# Editing a nanobody against the toxin RelE

The target is the addiction module toxin RelE from Caulobacteraceae: MDGRRLKAIWTPQAQAELEDGVNFIARDNISAAIATEDRVLASAAGLRDFPNKGRARPDGRRELVVAATPFLLVYRVEHDSVLILRVWHTSREPQA

The starting binder is a 124-residue nanobody: EVQLVESGGGLVQPGGSLRLSCAASGFTSIEYYYIGWVRRAPGKGEELVARIRAAFGSTSYADSVKGRFTISADISKNTAYLQMNSLRVEDTAVYYCARVRVLGDIDYYVVDYWGQGTLVTVSS

The two are predicted to dock like this:
Amino acid sequence: MDGRRLKAIWTPQAQAELEDGVNFIARDNISAAIATEDRVLASAAGLRDFPNKGRARPDGRRELVVAATPFLLVYRVEHDSVLILRVWHTSREPQA
Amino acid sequence: EVQLVESGGGLVQPGGSLRLSCAASGFTSIEYYYIGWVRRAPGKGEELVARIRAAFGSTSYADSVKGRFTISADISKNTAYLQMNSLRVEDTAVYYCARVRVLGDIDYYVVDYWGQGTLVTVSS
Repeated sequence: MDGRRLKAIWTPQAQAELEDGVNFIARDNISAAIATEDRVLASAAGLRDFPNKGRARPDGRRELVVAATPFLLVYRVEHDSVLILRVWHTSREPQA
Repeated sequence: EVQLVESGGGLVQPGGSLRLSCAASGFTSIEYYYIGWVRRAPGKGEELVARIRAAFGSTSYADSVKGRFTISADISKNTAYLQMNSLRVEDTAVYYCARVRVLGDIDYYVVDYWGQGTLVTVSS
């Protein structure tokens, strides 16, 4: 169990999506924006220990709904890392 | 509880250098948050001079300090640093380590947590 330690690595797209999503919330509610960002970051960090927590997608990536937020993480498990690919807002219309 | 503890301030001559440190505790690793340095001086107001979000490889600087100041982080020590070179009299201020949210450019931000501040005096 202790022999496998993954890193959480964020793509530029996921970084931008996190910043944009949190800043959108902050326009109306700064406290909610802080809490949301904390929850998303904690969920991503938790994937280092539990990389299979998110459900598998048909395309081989995984998704994890971030509890108490409007976001999910799209990610891929790599050899030594969890690669965070997207921060997706659950109320958005699905896109390819 | 969140704590940000600064050190490294002092008196320096114009053209000199100082290195400020900010030791963080009470939250998840600093690499996932914007950590920055906000300075306050009489008559000049408040200015976020530098910020870093190490997990994203993101740094930004105010125009007033670009090319002279460098922000960095040592994740293993949960510590951020500000290397200040080519110091000028107008850099005299109390420098606060801060956890910030950046809502746009370096001059549009919110401070979530403040350190106690460290005084930097650049003598004329």

The site on the target is mostly helical, with W10 contributed by a strand. It mixes nonpolar side chains (L18, V22, I30, I34, L41) with acidic ones (E19, E37, D38), along with Q15, N23, R48 and several alanines. All structures and binding outcomes here are predictions from modelled complexes, not measurements.

Numbering runs sequentially along each chain and follows no antibody scheme. Each round edits the best binder so far, called the baseline, in its binding loops, CDR1 to CDR3.

## Position 56 in CDR2 and the flanking loops

Round 1 tries F56L, trading an aromatic ring for a smaller aliphatic side chain. The starting binder has no reliable placement on the target, so its residues have no assignable contacts. Is it true that F56L leaves binding unaffected? No, predicted binding drops. The placement stays uncertain, so contacts cannot explain why.

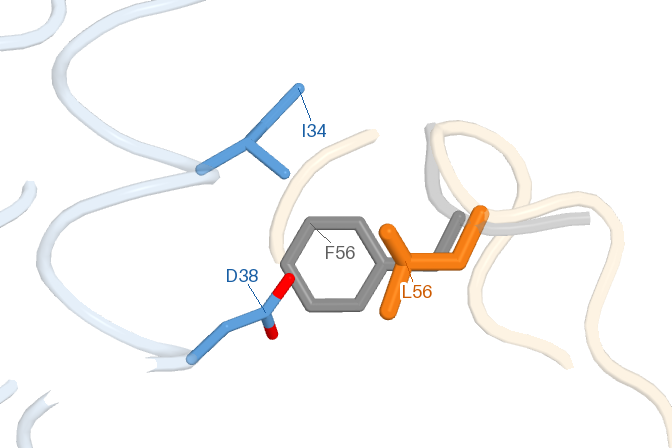
F56L near target I34 and D38, with the old binder laid onto the new pose, the old side chain gray, the new one orange and target residues blue. Only one of the repeated predictions is pictured each time, with dashes for its possible hydrogen bonds; only those that persist from model to model count as bonds in the text.

Round 2 tries Y34K+F56D+R101Y+D112W, replacing rings with charges in CDR1 and CDR2 and doing the reverse in CDR3. Would you expect this to destabilise the complex? Yes, it is predicted to be less stable, again with no dependable binding mode.

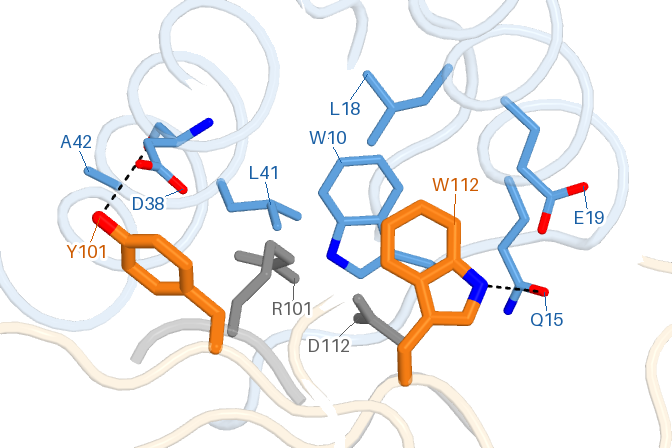
R101Y+D112W near target W10, E19 and L41, with the old binder laid onto the new pose.

Round 3 puts a neutral, polar amide in CDR2 with F56Q. Would that make the binder better? Probably not; it looks worse in the prediction. Like leucine, glutamine leaves the binder without a settled position.

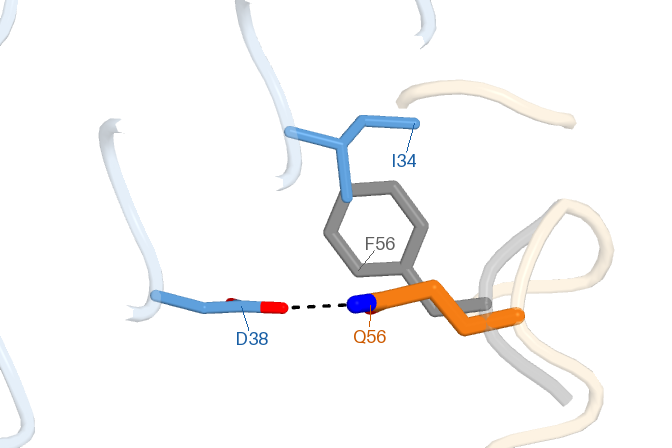
F56Q near target I34 and D38, with the old binder superimposed on the new pose.

Round 4, Y32F+F56M, removes a hydroxyl from CDR1 and puts a flexible, nonpolar chain in CDR2. Is it true that binding is unaffected? No, it is predicted to fall, and there are no trustworthy contacts to suggest a cause.

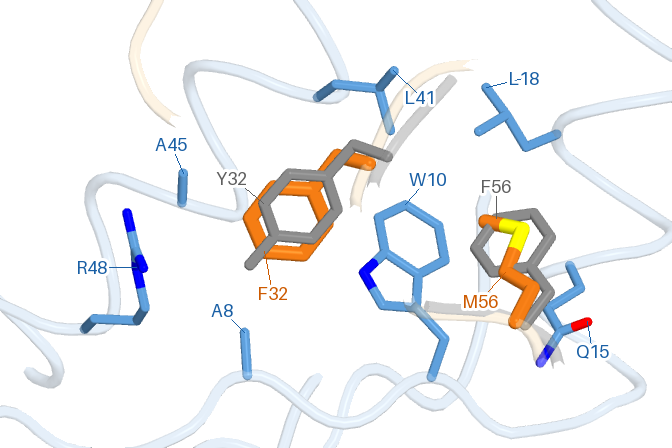
Y32F+F56M with target W10, L18, L41 and A45.

## CDR1 and the charged residues of CDR3

Round 5, Y32I+R99Q+R101K+D112T, removes a ring from CDR1 and two charges from CDR3, while keeping position 101 positive. Would you expect a less stable complex? No, predicted stability stays about the same. The placement is still unresolved, and the starting design remains the baseline.

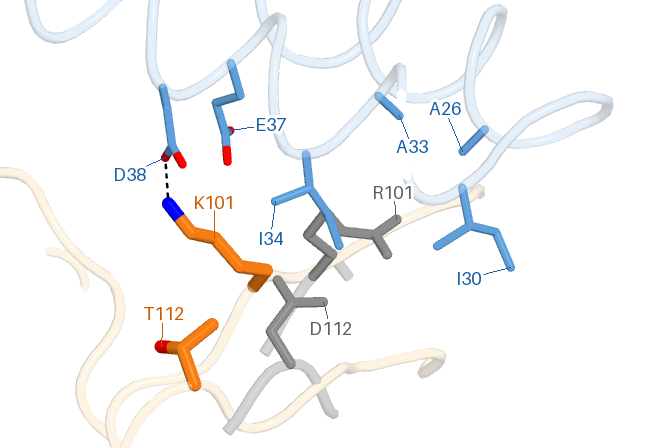
R101K+D112T with target I30, I34, E37 and D38.

Round 6, Y33K+R101L, adds a positive charge to CDR1 and replaces one in CDR3 with a nonpolar side chain. Would this make the binder better? Probably, yes: the prediction improves greatly, and this becomes the baseline.

The binder now has a defined position. Its K33 forms salt bridges with target E37 and D38 and rests against target L41, while its L101 sits on target V22 and I34. Lysine plausibly suits the acidic pair, and leucine can cover nonpolar surface without burying a charge. Because the edits arrive together, neither can take the credit alone.

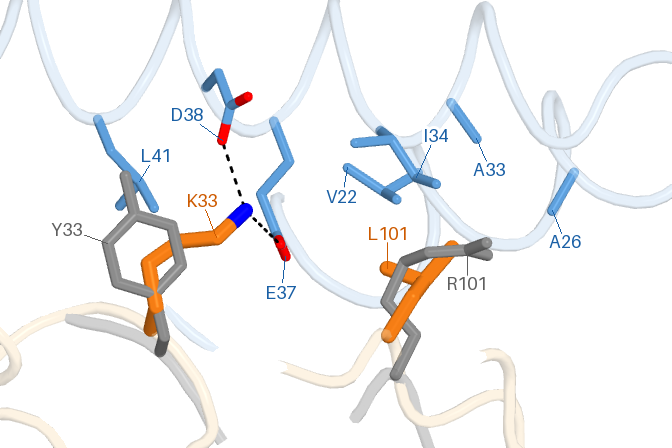
Y33K+R101L with target V22, I34, E37, D38 and L41.

## The target surfaces around W10 and I34

Round 7 tries F56W+V102F+V110L+D112K. Binder F56 lies against target W10, Q15 and L18. In CDR3, V102 grazes target N23, V110 meets target I30, and D112 touches target I34 close to the like charge of target D38. Is it true that these edits leave binding unaffected? No, predicted binding drops sharply, and the placement becomes uncertain. The charge reversal looks sensible, but three enlarged side chains may crowd the interface.

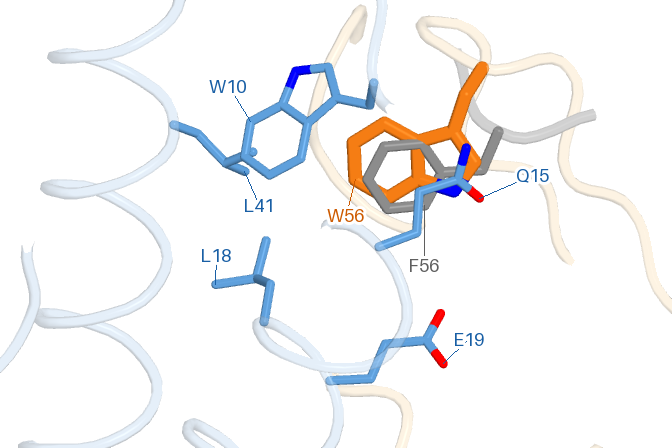
F56W with target W10, Q15, L18 and L41.

Round 8, F56I+V110A, shrinks the binder side chains that meet the target's W10 patch and I30. Would you expect this to destabilise the complex? Yes, the modelled complex is much less stable and loses its defined arrangement. Thinning two nonpolar contacts at once may be the cause, though their effects cannot be separated.

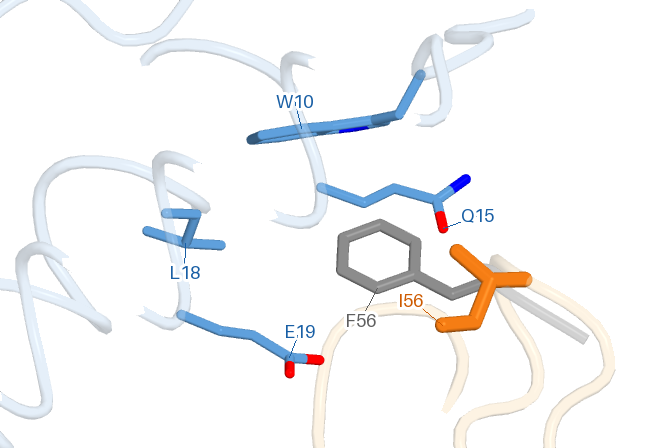
F56I near target W10, Q15 and L18, with the variant laid onto the earlier pose.

Round 9 tries F56V+R99S. Binder F56 covers the target's W10 patch, and binder R99 forms a salt bridge with target D38. Would the pair improve the binder? Probably not; the prediction is far worse, with no reliable placement. Valine may be too short to fill the patch, and serine cannot form the salt bridge, but either loss might be incidental.

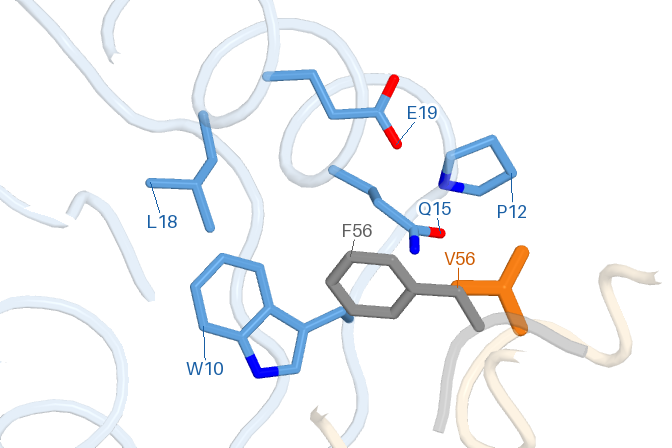
F56V with target W10, Q15 and L18.

Round 10 tries Y34P+F56R. Binder Y34 hydrogen-bonds to target E19, next to the patch under binder F56. Does binding come through unaffected? No, it is predicted to fall steeply, and no clear binding mode remains. Proline may distort the backbone of CDR1, and arginine brings a charge to a largely nonpolar surface.

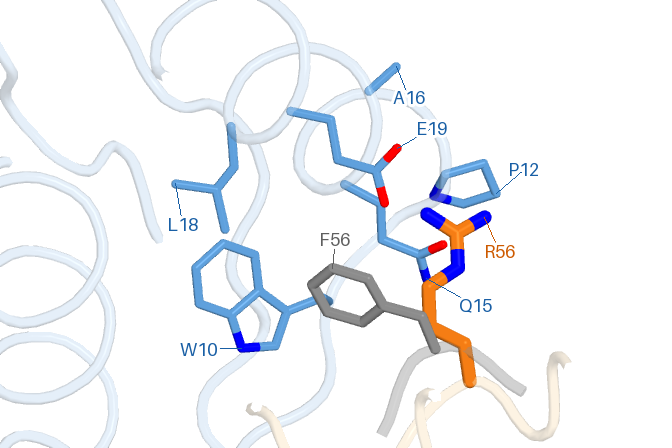
F56R near target W10, L18 and E19, with the variant superimposed on the earlier pose.

Round 11, K33W+F56Y, replaces the lysine paired with target E37 and D38 and adds a hydroxyl to the ring beside target W10. Would you expect the complex to be destabilised? Yes, severely in the prediction, which no longer places the binder reliably. Losing the salt bridges is a plausible cause, although K33W is not tested alone.

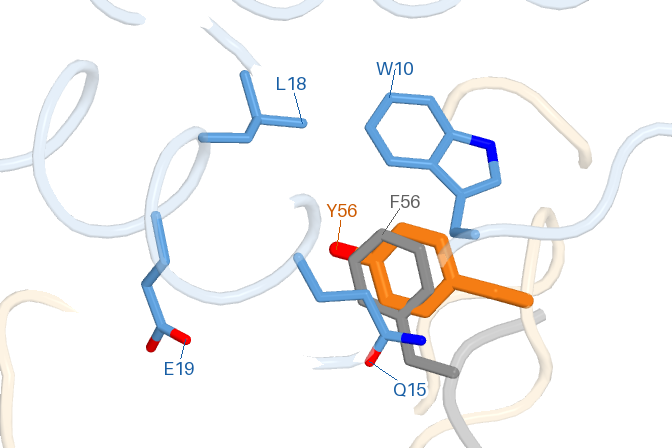
F56Y with target W10, Q15, L18 and E19.

Round 12, L101N+L103D, makes two CDR3 leucines polar. Binder L101 covers target V22 and I34, while binder L103 only brushes target N23, A26 and I30. Would this make the binder better? Probably not; it is predicted to be far worse, and its position becomes unclear. Polar groups probably gain little in exchange for shedding water against this mostly nonpolar surface. The round 6 design remains the baseline.

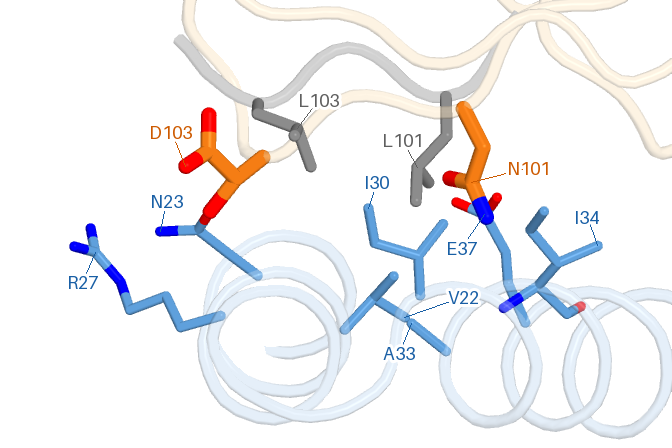
L101N+L103D with target V22, N23, I30 and I34.

## The target helix around E37 and L41

Round 13 tries Y32F+Y34Q+F56I+D107S. Binder Y32 hydrogen-bonds to the backbone of target A8 and leans on target W10 and L41. Binder Y34 bonds to target E19, binder F56 covers the target's W10 patch, and binder D107 has no lasting contact. Is it true that binding is unaffected? No, predicted binding rises, and all four edits enter the baseline.

The contacts shift. Binder F32 lies on target L41, A42 and A45, binder Q34 hydrogen-bonds to target E37, and binder I56 meets target W10, Q15 and L41. Binder E31 gains a salt bridge with target R48, and binder A55 reaches target L41. Meanwhile, binder K33 lets go of target E37 and L41, and binder R53 loses its salt bridge with target E19.

The gain may come from a closer fit along this helix. Y32F and F56I both appear earlier in losing combinations, so a group's result need not describe each member.

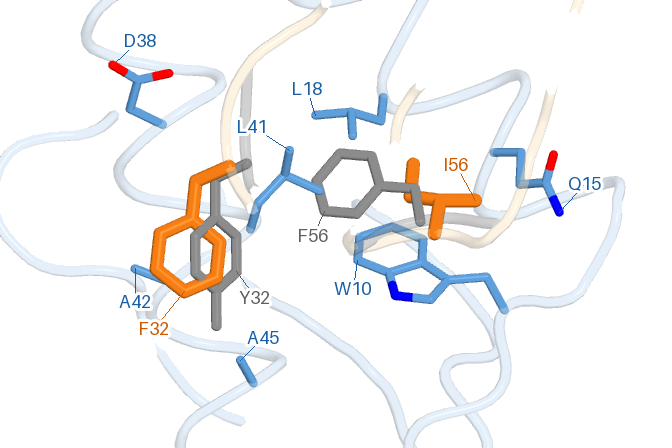
Y32F+F56I near target W10, L41, A42 and A45, with the old binder laid onto the new pose.

Round 14, Q34Y+I56F, restores two original rings, at the binder positions that now meet target E37 and the target's W10 patch. Would you expect this to destabilise the complex? Yes, predicted stability falls greatly, so the baseline stands.

Binder F56 touches the same residues as isoleucine, but binder Y34 only skims target E19 and E37, without the hydrogen bond. Binder L101 also leaves target I34, and a new salt bridge from binder R51 to target E19 does not compensate. The contacts point toward position 34 without proving it.

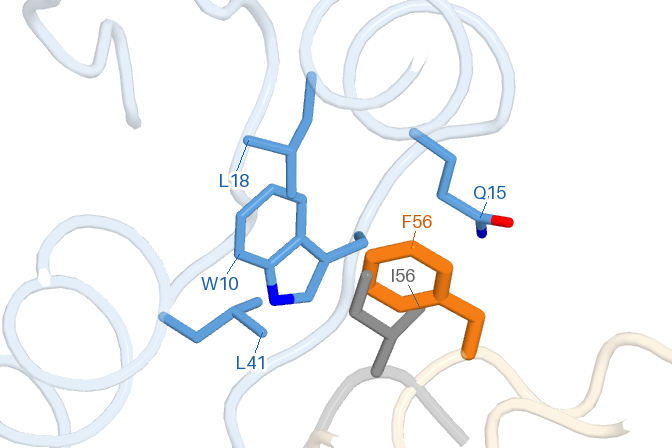
I56F with target W10, Q15, L18 and L41.

Round 15 tries R53K, at a CDR2 arginine that now forms a salt bridge with target E37. Would this make the binder better? Probably, yes: predicted binding improves, and K53 joins the baseline. Lysine keeps the same salt bridge, so the contacts do not explain the gain. Its smaller charged group may fit more easily where binder Q34 also reaches target E37.

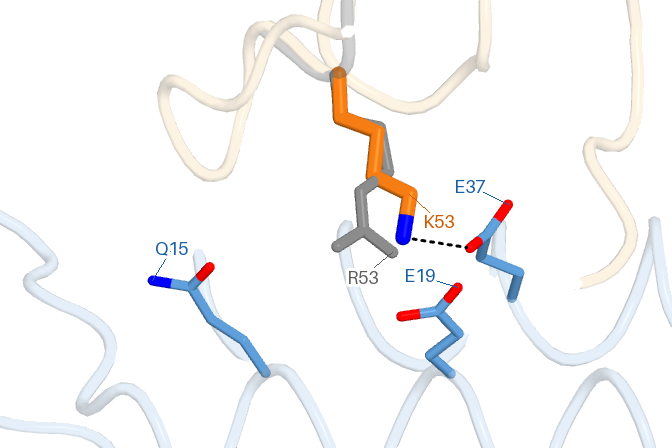
R53K with target Q15, E19 and E37.

Round 16 tries I56Y, placing a phenol ring where isoleucine meets target W10, Q15 and L41. Is it true that this leaves binding unaffected? Yes, predicted binding is essentially the same, and the baseline keeps I56. Tyrosine touches the same residues, suggesting that this patch accepts either a branched chain or a ring. That strengthens the suspicion that Q34Y drives the loss in round 14.

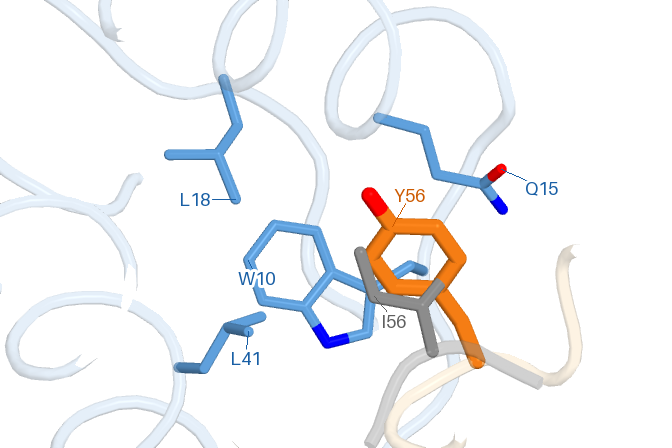
I56Y with target W10, Q15, L18 and L41.

## The loops facing target I34 and D38

Round 17 tries R99I+Y108N in CDR3. Binder R99 forms a salt bridge with target D38, while binder Y108 has no persistent contact. Would you expect a less stable complex? No, it is predicted to be more stable, and both edits are carried forward.

Neither new side chain holds a contact with the target, though binder F32 now also touches target D38. The contacts do not clearly explain the gain. The lost salt bridge may be dispensable because binder K33 still pairs with target D38.

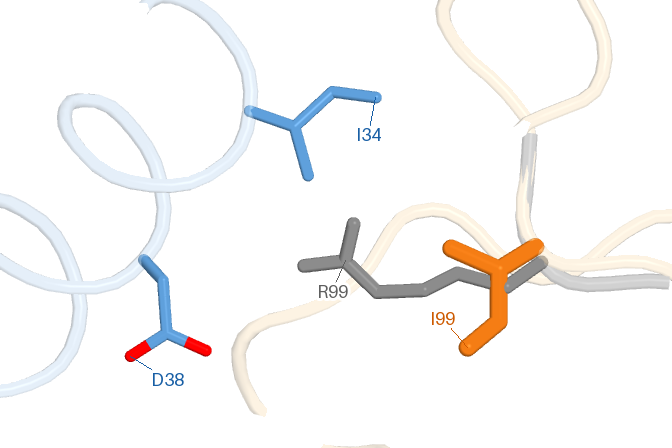
R99I with target I34 and D38.

Round 18 tries I56G+L101T. Binder I56 rests on target W10, Q15 and L41, and binder L101 on target I34. Would these smaller residues make the binder better? Probably not; the prediction is far worse, and the placement is no longer dependable. Glycine has no side chain and threonine is shorter and more polar than leucine, so both nonpolar patches probably lose cover.

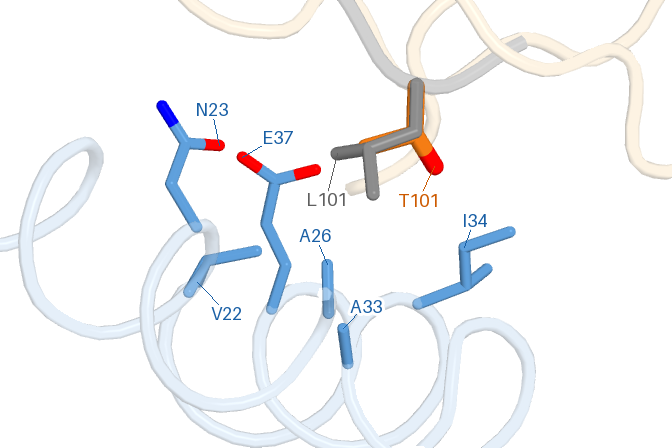
L101T near target V22, I34 and E37, with the variant laid onto the earlier pose.

Round 19 tries F32T+K33F+L103N+V110A. Binder F32 lies along target D38, L41, A42 and A45, and binder K33 pairs with target D38. In CDR3, L103 grazes target N23 and A26, and V110 meets target I30. Is it true that binding is unaffected? No, predicted binding drops heavily, leaving no settled arrangement. Removing a salt bridge along with nonpolar contacts in two loops is the likely reason, with no single edit isolated.

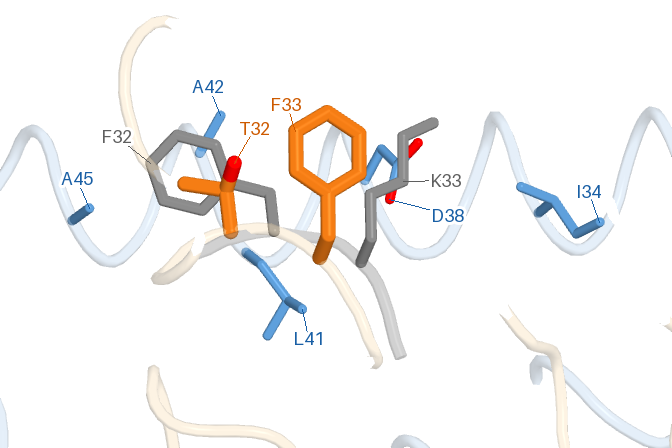
F32T+K33F with target D38, L41, A42 and A45.

## The whole interface

The best design is the baseline from round 17, which carries Y32F+Y33K+Y34Q+R53K+F56I+R99I+R101L+D107S+Y108N. Its interface is modelled with confidence, and it is predicted to bind far better than the start.

Its sequence is: EVQLVESGGGLVQPGGSLRLSCAASGFTSIEFKQIGWVRRAPGKGEELVARIKAAIGSTSYADSVKGRFTISADISKNTAYLQMNSLRVEDTAVYYCAIVLVLGDISNYVVDYWGQGTLVTVSS

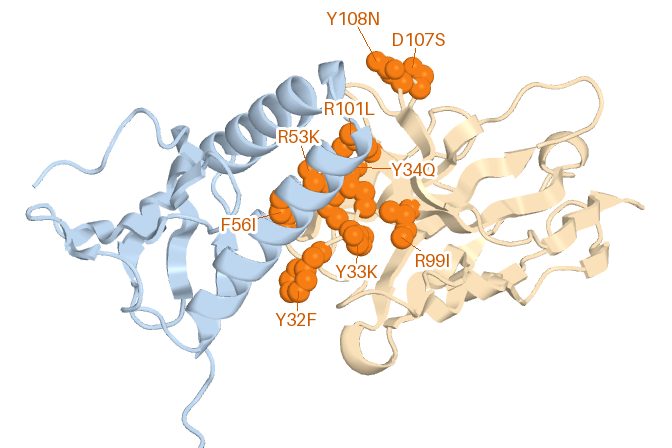
The whole final complex, with the target pale blue, the binder pale orange and side chains that differ from the start as orange spheres.

The predictions favor a binder that meets the target's acidic pair with positive and polar side chains: lysine at 33 for target D38, and glutamine at 34 and lysine at 53 for target E37. Of these, only the advantage of lysine over arginine at 53 is shown by a single edit. Binder E31 adds a salt bridge with target R48.

Around that polar centre, they favor nonpolar cover. Phenylalanine at 32 lies along target L41, A42 and A45, helped by alanine at 55, and isoleucine or tyrosine at 56 meets target W10 and L41. Leucine at 101 covers target I34, which binder D112 also touches, and valine at 110 covers target I30.

They disfavor combinations that put a ring at binder position 33, restore tyrosine at 34, make 101 polar, or cut 56 down to valine or glycine. They do not require every salt bridge to be kept, since the best design does without the one from binder R99.